A minibinder against peptide-methionine (R)-S-oxide reductase

The surface covered by the binder was a stretch of loops and strands on peptide-methionine (R)-S-oxide reductase from Rhodobacterales, where aromatic and aliphatic side chains lay among polar and charged ones. All structures and binding effects described here were computed, and none was measured.

The target sequence was: MTRHINRRTLLKGSALTLAATPFAGAAGAAVVPGQDDFDYEVTRSEADWRAELDENEFEILRMGGTEEPKSSPLWNETRAGTYACKGCNLPVYSSHWKVEVDKGWAFFRQSAPNSLLMNIDWPADSGEDPIFARFTTIEAHCRRCGSHMGHILIVENECLHCINGASLVFTAETT

The 68-residue starting binder was: MTDKELIEKAKEVLEEYGLDTSKYTLEVYYDAKHNAYLVRIIQNSEDEDYYVNTIYLAYTLDGELLNQ

Predicted starting complex, target first:
Amino acid sequence: MTRHINRRTLLKGSALTLAATPFAGAAGAAVVPGQDDFDYEVTRSEADWRAELDENEFEILRMGGTEEPKSSPLWNETRAGTYACKGCNLPVYSSHWKVEVDKGWAFFRQSAPNSLLMNIDWPADSGEDPIFARFTTIEAHCRRCGSHMGHILIVENECLHCINGASLVFTAETT
Amino acid sequence: MTDKELIEKAKEVLEEYGLDTSKYTLEVYYDAKHNAYLVRIIQNSEDEDYYVNTIYLAYTLDGELLNQ
Repeated sequence: MTRHINRRTLLKGSALTLAATPFAGAAGAAVVPGQDDFDYEVTRSEADWRAELDENEFEILRMGGTEEPKSSPLWNETRAGTYACKGCNLPVYSSHWKVEVDKGWAFFRQSAPNSLLMNIDWPADSGEDPIFARFTTIEAHCRRCGSHMGHILIVENECLHCINGASLVFTAETT
Repeated sequence: MTDKELIEKAKEVLEEYGLDTSKYTLEVYYDAKHNAYLVRIIQNSEDEDYYVNTIYLAYTLDGELLNQ
């Protein structure tokens, strides 16, 4: 079992289908983020999710896709504020943790406590080929509704969350 | 292969990537589904309200890094 639990982060490893390229599905059923038997606080039918999310958002949040780099304005957002899950509005990141990385996604050094669940991306189970690492990457999804956020990986000499801007809603802090 | 030996191997990989090994706690466990050792690499935090980042290295039973 690849699942582990700590007090700040909850990991799970349920086997589900994941539409995949280099790593996923090669040896068996790929894991679809958030499509498991965890008791999420927010659940909706596929039809209800498709009514609330546009096609691109559904592919990312519910099917574990990755947005085109720089396609979201949030990759280079620098204002103070809060980033919440697009699917259920749970706060997941703060601008205090935002890291400027010119790679086209939103990067953070950590997440809000108890906001994410995670899967370990084994080479045979992975839907993405991390360009930076010999490490297994970690898929991260919203603890409350299961929507895919992105991955935790090594970027140069830092451990960072590499997050789809399409998975987030930014609310700027008022001054 | 012992846990200590795997941890030492994993620290060498961390150093290759420029990571400060003193900021991490390393634990070894066996993953039966993949018949492999996992070295769990936990980023230490001084603030209990912060999430600890966790990444992994996977090794064969003979101590070879799987994801090279």

The binder's first helix laid Val13, Leu14 and Tyr17 against target Phe135 and paired Glu16 with target Arg134. Its sheet and an adjoining loop gathered Asp31, His34, Ala36, Leu38 and Ala58 around target Trp122, while binder Tyr56 made a backbone hydrogen bond with target Thr136. A script chose edits to the binder, and each variant was compared with the parent, the best design up to that point.

Leu38Tyr made predicted binding weaker. In the parent, this leucine on the second strand rested against target Trp122, but the variant could not be placed on the target with confidence. A longer, rigid ring ending in a hydroxyl may have been a poor fit among the side chains already surrounding the tryptophan. Leucine stayed.

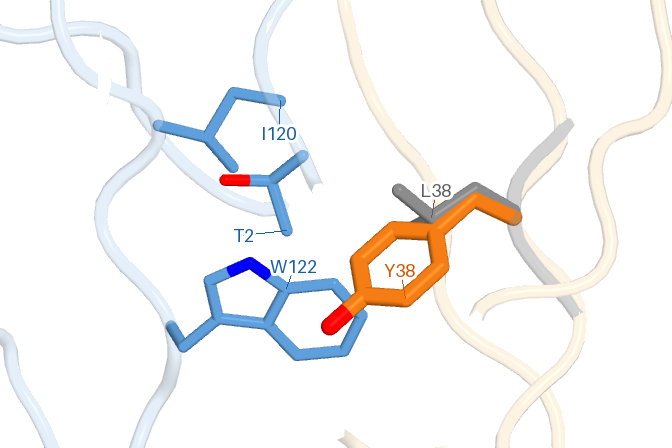
Leu38Tyr laid onto the parent's pose near target Ile120 and Trp122, with the old side chain gray, the new one orange and target residues blue. Each close-up shows one of several predicted models, with close polar atoms joined by dashes; the text counts only contacts that most of the models share.

Under Asp31Glu and Ile55Arg together, predicted affinity went down sharply. Asp31, on the first strand, had touched target Trp122, and Ile55, on the third, had lain against target Phe135 and Ile154. No reliable pose emerged. Putting a charged arginine between nonpolar groups was a plausible cost, although the longer acid at position 31 could also have contributed. Neither edit was kept.

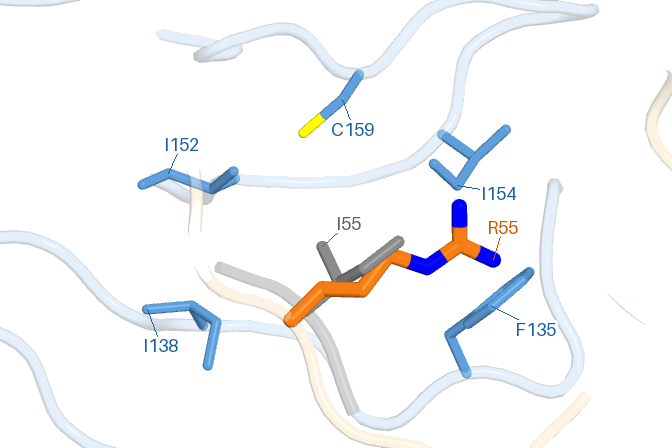
Ile55Arg laid onto the parent's pose, with target Phe135, Ile138, Ile152, Ile154 and Cys159.

The Glu48His variant kept about the same predicted affinity. Neither side chain at this loop position held a steady contact with the target, which probably explained why losing the charge mattered little. The pose shifted and binder Tyr50 reached target Pro113, but the parent remained in place.

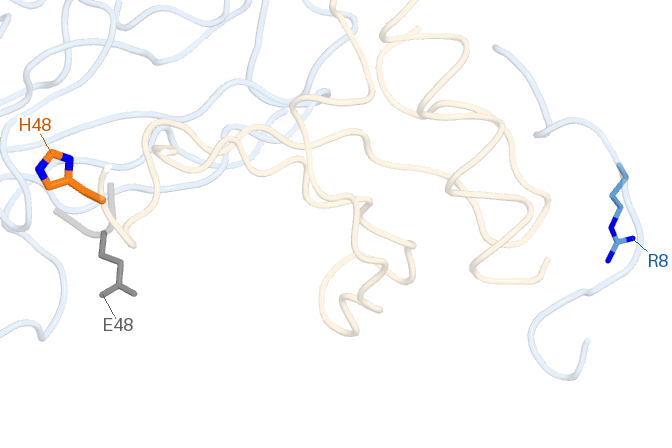
Glu48His, shown with target Arg8.

Leu19Asn with Ala36Leu made little difference to modelled binding. Leu19, in the loop after the first helix, had rested on target Ile154 and Asn157, which the asparagine only grazed. On the second strand, leucine met target Trp122 as alanine had. In the shifted pose, binder Asp20 and Lys23 formed hydrogen bonds to target Asn157, while binder Ala58 left Trp122 and other contacts lapsed. Gains and losses may have cancelled, and the pair was not adopted.

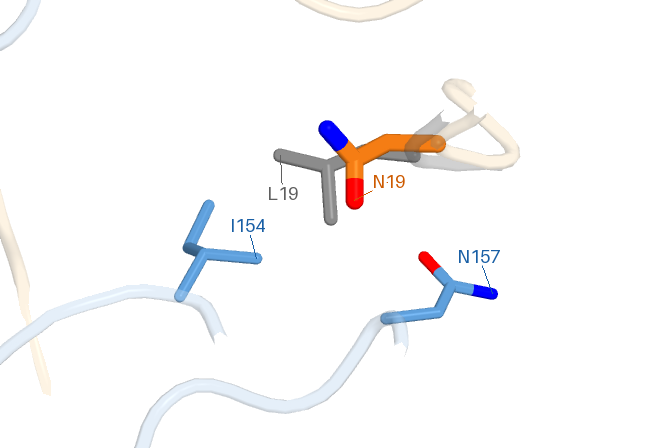
Leu19Asn beside target Ile154 and Asn157, with the old binder laid onto the new pose.

Under Asp31Met and Ile41Trp, predicted affinity fell. The parent's Asp31 had adjoined target Trp122, and its Ile41, on the second strand, had helped cover target Phe135. The variant's placement was uncertain. Both edits added bulk against an aromatic residue, so crowding at either was possible, as was a penalty for losing the polar group at position 31. Both were dropped.

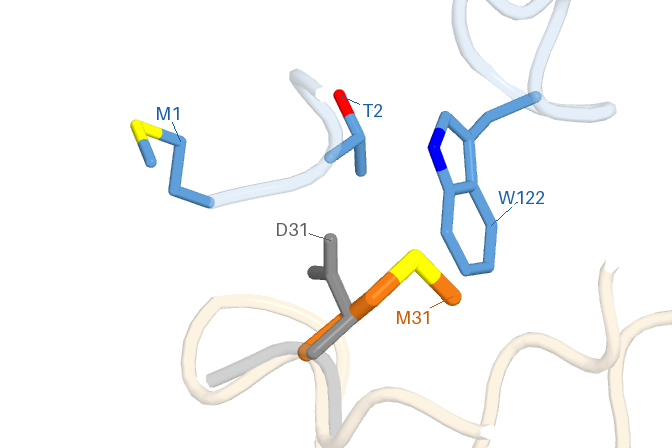
Asp31Met laid onto the parent's pose, with target Met1, Thr2 and Trp122.

The variant carrying Ala36Ile and Tyr51Asp lost predicted affinity. Ala36 had faced target Trp122, while the loop residue Tyr51 had spread across target Ser111, Ala112 and Pro113 and hydrogen-bonded to the backbone of Asn114. No convincing complex was obtained. A short carboxylate could hardly replace that broad ring, and position 36 had already accepted leucine in another pair, so suspicion fell on the loss of tyrosine. Isoleucine branches closer to the backbone than leucine, however, and could not be cleared. The parent was retained.

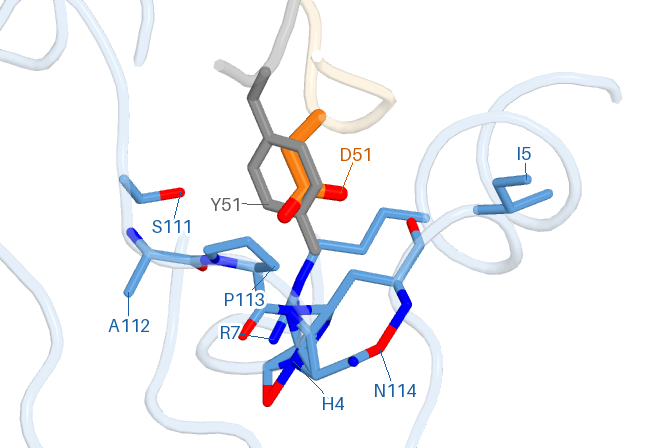
Tyr51Asp, with target residues including Ser111, Ala112, Pro113 and Asn114.

Tyr29Lys left computed binding essentially unchanged. This first-strand position had no lasting contact with the target as either tyrosine or lysine. With a shift in pose, binder His34 gained a hydrogen bond to target Trp122 and binder Asn67 another to the backbone of target Ala133. These brought no evident benefit, and the edit was set aside.

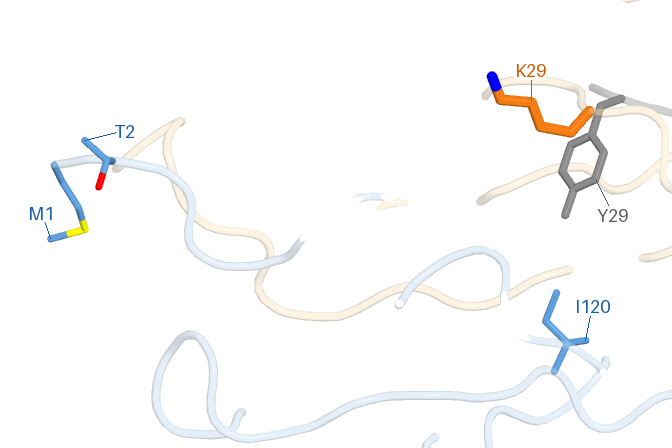
Tyr29Lys, with target Met1, Thr2 and Ile120.

Under Arg40Gly, predicted affinity held steady. Neither the arginine on the second strand nor its replacement engaged the target consistently. The binder settled differently, bringing its Leu57 against target Arg134 while its Asn67 left that residue and its Tyr50 left target Gln110. The arginine appeared dispensable for recognition, but removing it offered no advantage, so it stayed.

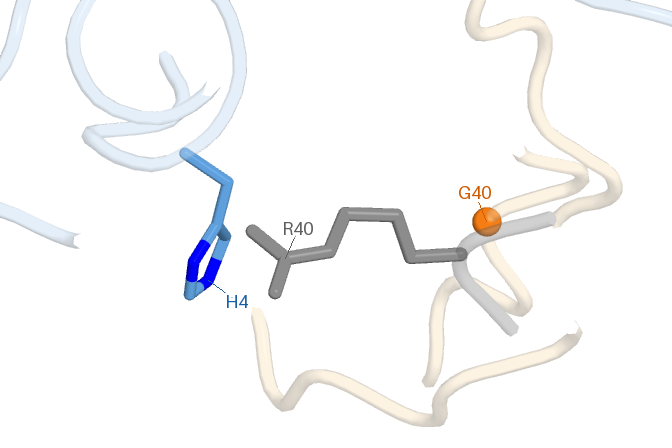
Arg40Gly, shown with target His4.

The Asp31Leu variant lost affinity in the prediction. The aspartate's contact with target Trp122 gave way to a complex with no well-defined pose. Made alone, this edit was more informative than the earlier pairs. Leucine resembles aspartate in shape but is nonpolar, which suggested that the position needed polarity even beside an aromatic ring. The edit was discarded.

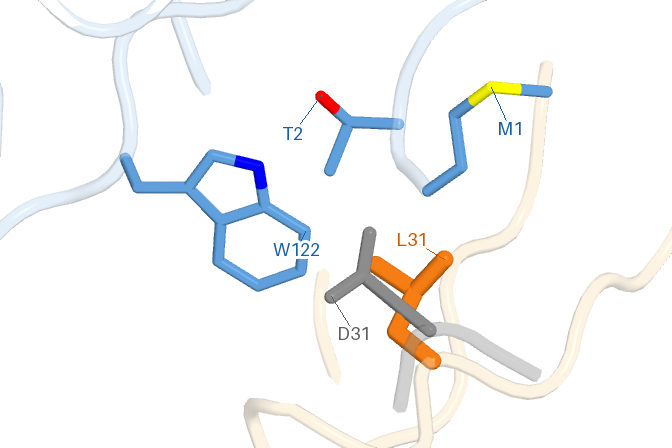
Asp31Leu laid onto the parent's pose, with target Met1, Thr2 and Trp122.

Ser45Phe with Asp49Pro made predicted binding much stronger. Both lay in the loop between the second and third strands. Ser45 had made no steady contact, whereas the phenylalanine lay against target Arg109. Asp49 had brushed target Pro113, and the proline had no regular partner. As the pose shifted, binder Asp47 formed a salt bridge with Arg109, and binder Tyr17 and Leu19 reached target Ile154 and Glu158, respectively. Binder Tyr50 lost target Gln110, and Asn67 lost its hydrogen bond to the backbone of target Arg134.

An aromatic face suits the flat, charged end of an arginine, and proline may have stiffened the loop in a useful shape. Since neither edit was tested alone, the credit belonged to the pair. This variant became the parent.

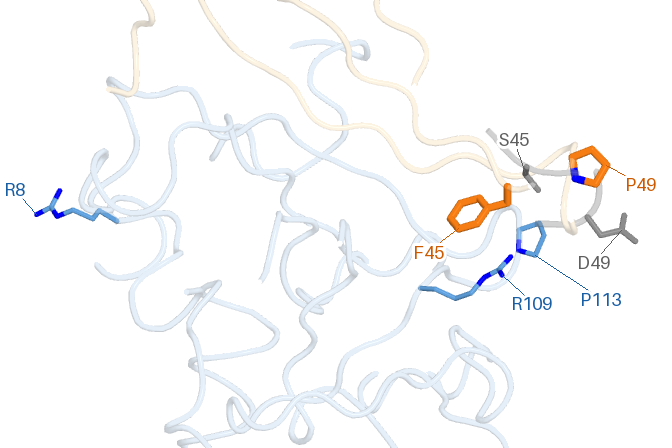
Ser45Phe and Asp49Pro, with target Arg8, Arg109 and Pro113.

Under Gln43His, predicted affinity dropped steeply. Glutamine and histidine at this second-strand position both made only glancing contact with target Cys159. Elsewhere, binder Tyr17 and Leu19 lost their recent contacts with target Ile154 and Glu158, while binder Asn53 and Asn67 gained hydrogen bonds to the Cys159 backbone and to target Thr136. The local contact did not explain so large a loss, though the ring may have disturbed neighboring packing. Glutamine was kept.

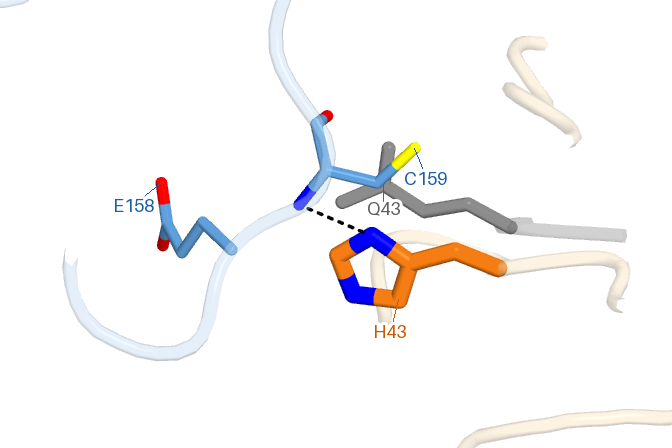
Gln43His, with target Glu158 and Cys159.

The Asp31Phe variant lost a great deal of predicted affinity. Phenylalanine still touched target Trp122, as aspartate had, but the pose moved. Binder Asp47 lost its salt bridge with target Arg109, and binder Asn53 gained a hydrogen bond to the backbone of target Cys159. As with leucine, a nonpolar group seemed unsuited to this position, and here its bulk may also have displaced the binder. The parent stood.

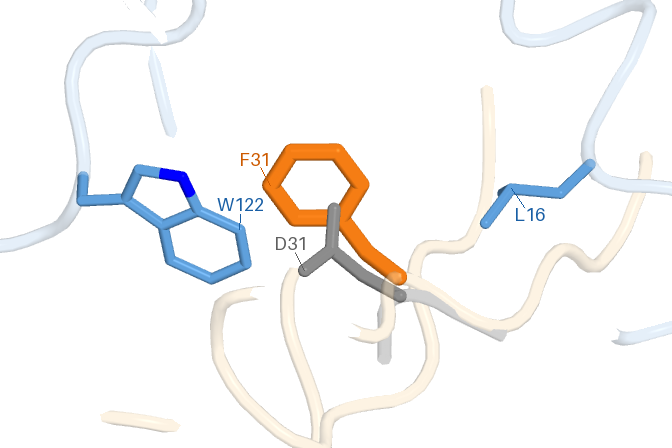
Asp31Phe with target Leu16 and Trp122, the old binder laid onto the new pose.

Asp31Asn made modelled binding stronger. Asparagine preserved the contact with target Trp122. Farther away, binder Ile55 added contacts with target Thr137 and Leu153, while binder Asn53 no longer leaned on target Cys159. The amide retained the size and polarity of aspartate without its charge, which may have lowered the cost of shedding water beside the tryptophan. That reading fitted the other variants here, all of which had carried a longer or nonpolar side chain. Asn31 was carried forward in the new parent.

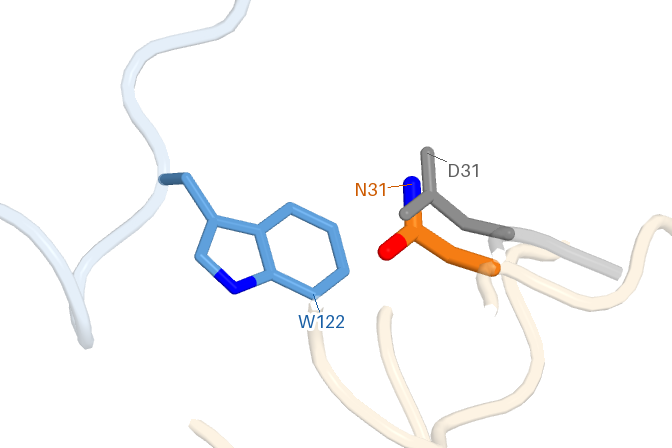
Asp31Asn beside target Trp122.

Under His34Val, expected affinity went down greatly. In the parent, this loop histidine lay against target Trp122 and hydrogen-bonded to both it and target Asp125. With valine, the binder found no dependable position. Valine offers neither a flat ring nor side-chain hydrogen bonding, and the combination was probably what suited histidine to this spot. Histidine remained.

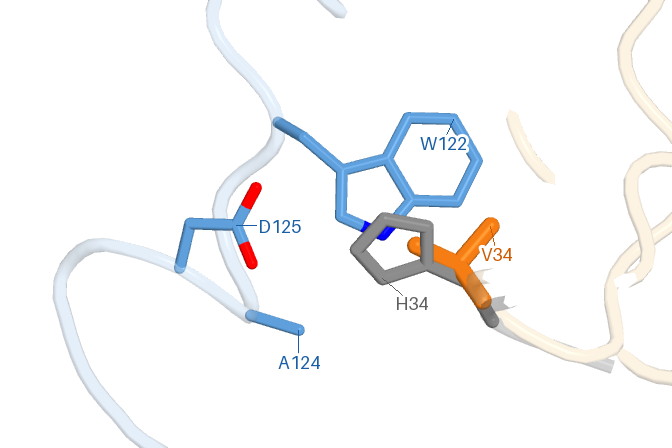
His34Val laid onto the parent's pose, with target Trp122, Ala124 and Asp125.

The Gln43Val variant lost much of its predicted affinity. Valine made fuller contact with target Cys159 than glutamine had, and binder Val13 reached target Arg134. Binder Glu48 traded packing against target Gln110 for a hydrogen bond, but the salt bridge from binder Asp47 to target Arg109 disappeared. As with histidine at position 43, binder Tyr17 left target Ile154 and binder Asn53 bonded to the Cys159 backbone. The repetition suggested that glutamine supported the surrounding interface indirectly, and it was again retained.

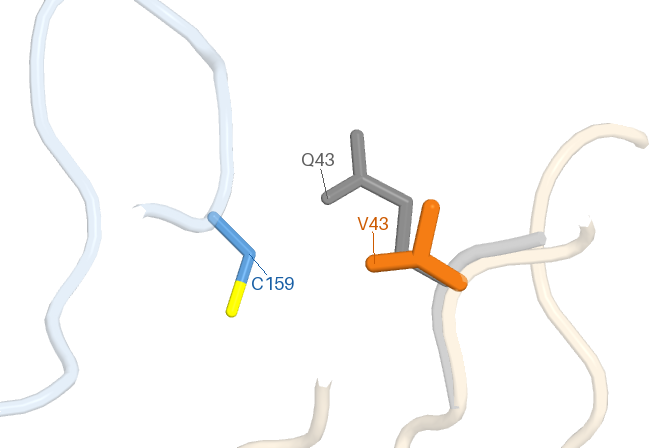
Gln43Val beside target Cys159, with the old binder laid onto the new pose.

Leu19Phe made predicted binding far weaker. Leucine had fitted against target Ile154, Asn157 and Glu158, whereas the phenylalanine variant could not be positioned reliably. The smaller asparagine had been tolerated here, albeit with a second edit and in an earlier parent, so excess bulk was the likelier difficulty. The edit was not kept.

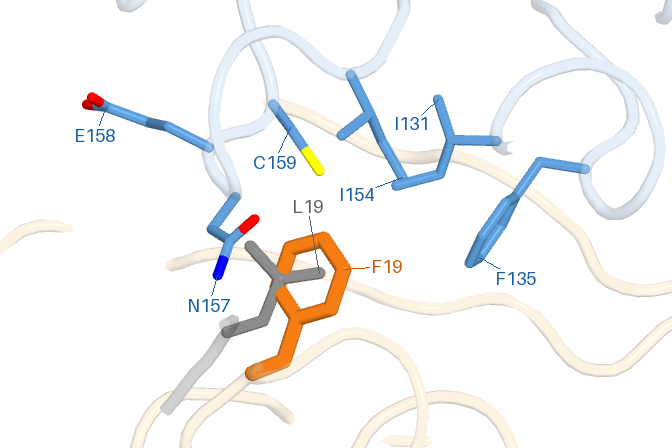
Leu19Phe, with target residues including Phe135, Ile154, Asn157 and Glu158.

The best design overall carried Asp31Asn, Ser45Phe and Asp49Pro. It was predicted to bind far better than the starting binder, with a confidently modelled interface.

Its sequence was: MTDKELIEKAKEVLEEYGLDTSKYTLEVYYNAKHNAYLVRIIQNFEDEPYYVNTIYLAYTLDGELLNQ

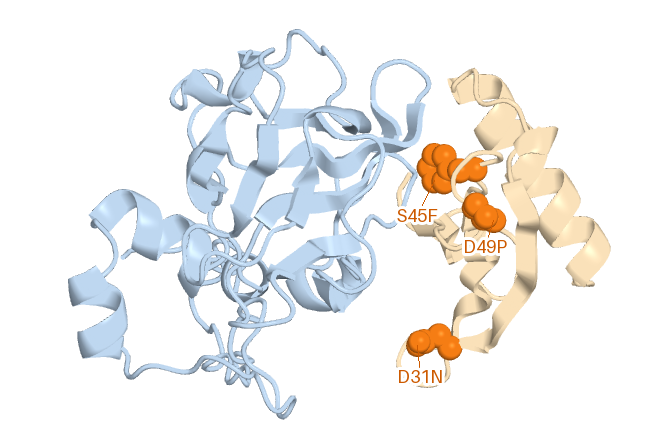
The final complex, with the target pale blue, the binder pale orange and side chains that differ from the start shown as orange spheres.

The predictions favored a close fit around the target's Trp122 and Phe135. At Trp122, the preferred binder offered a small, neutral, polar residue at position 31, a hydrogen-bonding histidine at 34 that also reached target Asp125, and leucine at 38. Over target Phe135 and Ile154 it kept nonpolar surface from Val13, Leu14, Tyr17, Leu19, Ile41, Ile55 and Leu57, although positions 41 and 55 were changed only in pairs and most of the others not at all. The salt bridge from binder Glu16 to target Arg134 and the backbone bond from binder Tyr56 to target Thr136 persisted, also untested.

At target Arg109, the predictions favored binder Phe45 and Pro49 taken together, with Asp47 supplying an opposite charge, and they supported keeping Gln43 and, less directly, Tyr51. Binder positions 29, 40 and 48 tolerated the changes tried without benefiting. The choices to avoid, by these predictions, were aromatic bulk at 19, 31 or 38, a nonpolar side chain at 31 or 34, histidine or valine at 43 and, tentatively, a charge at 55.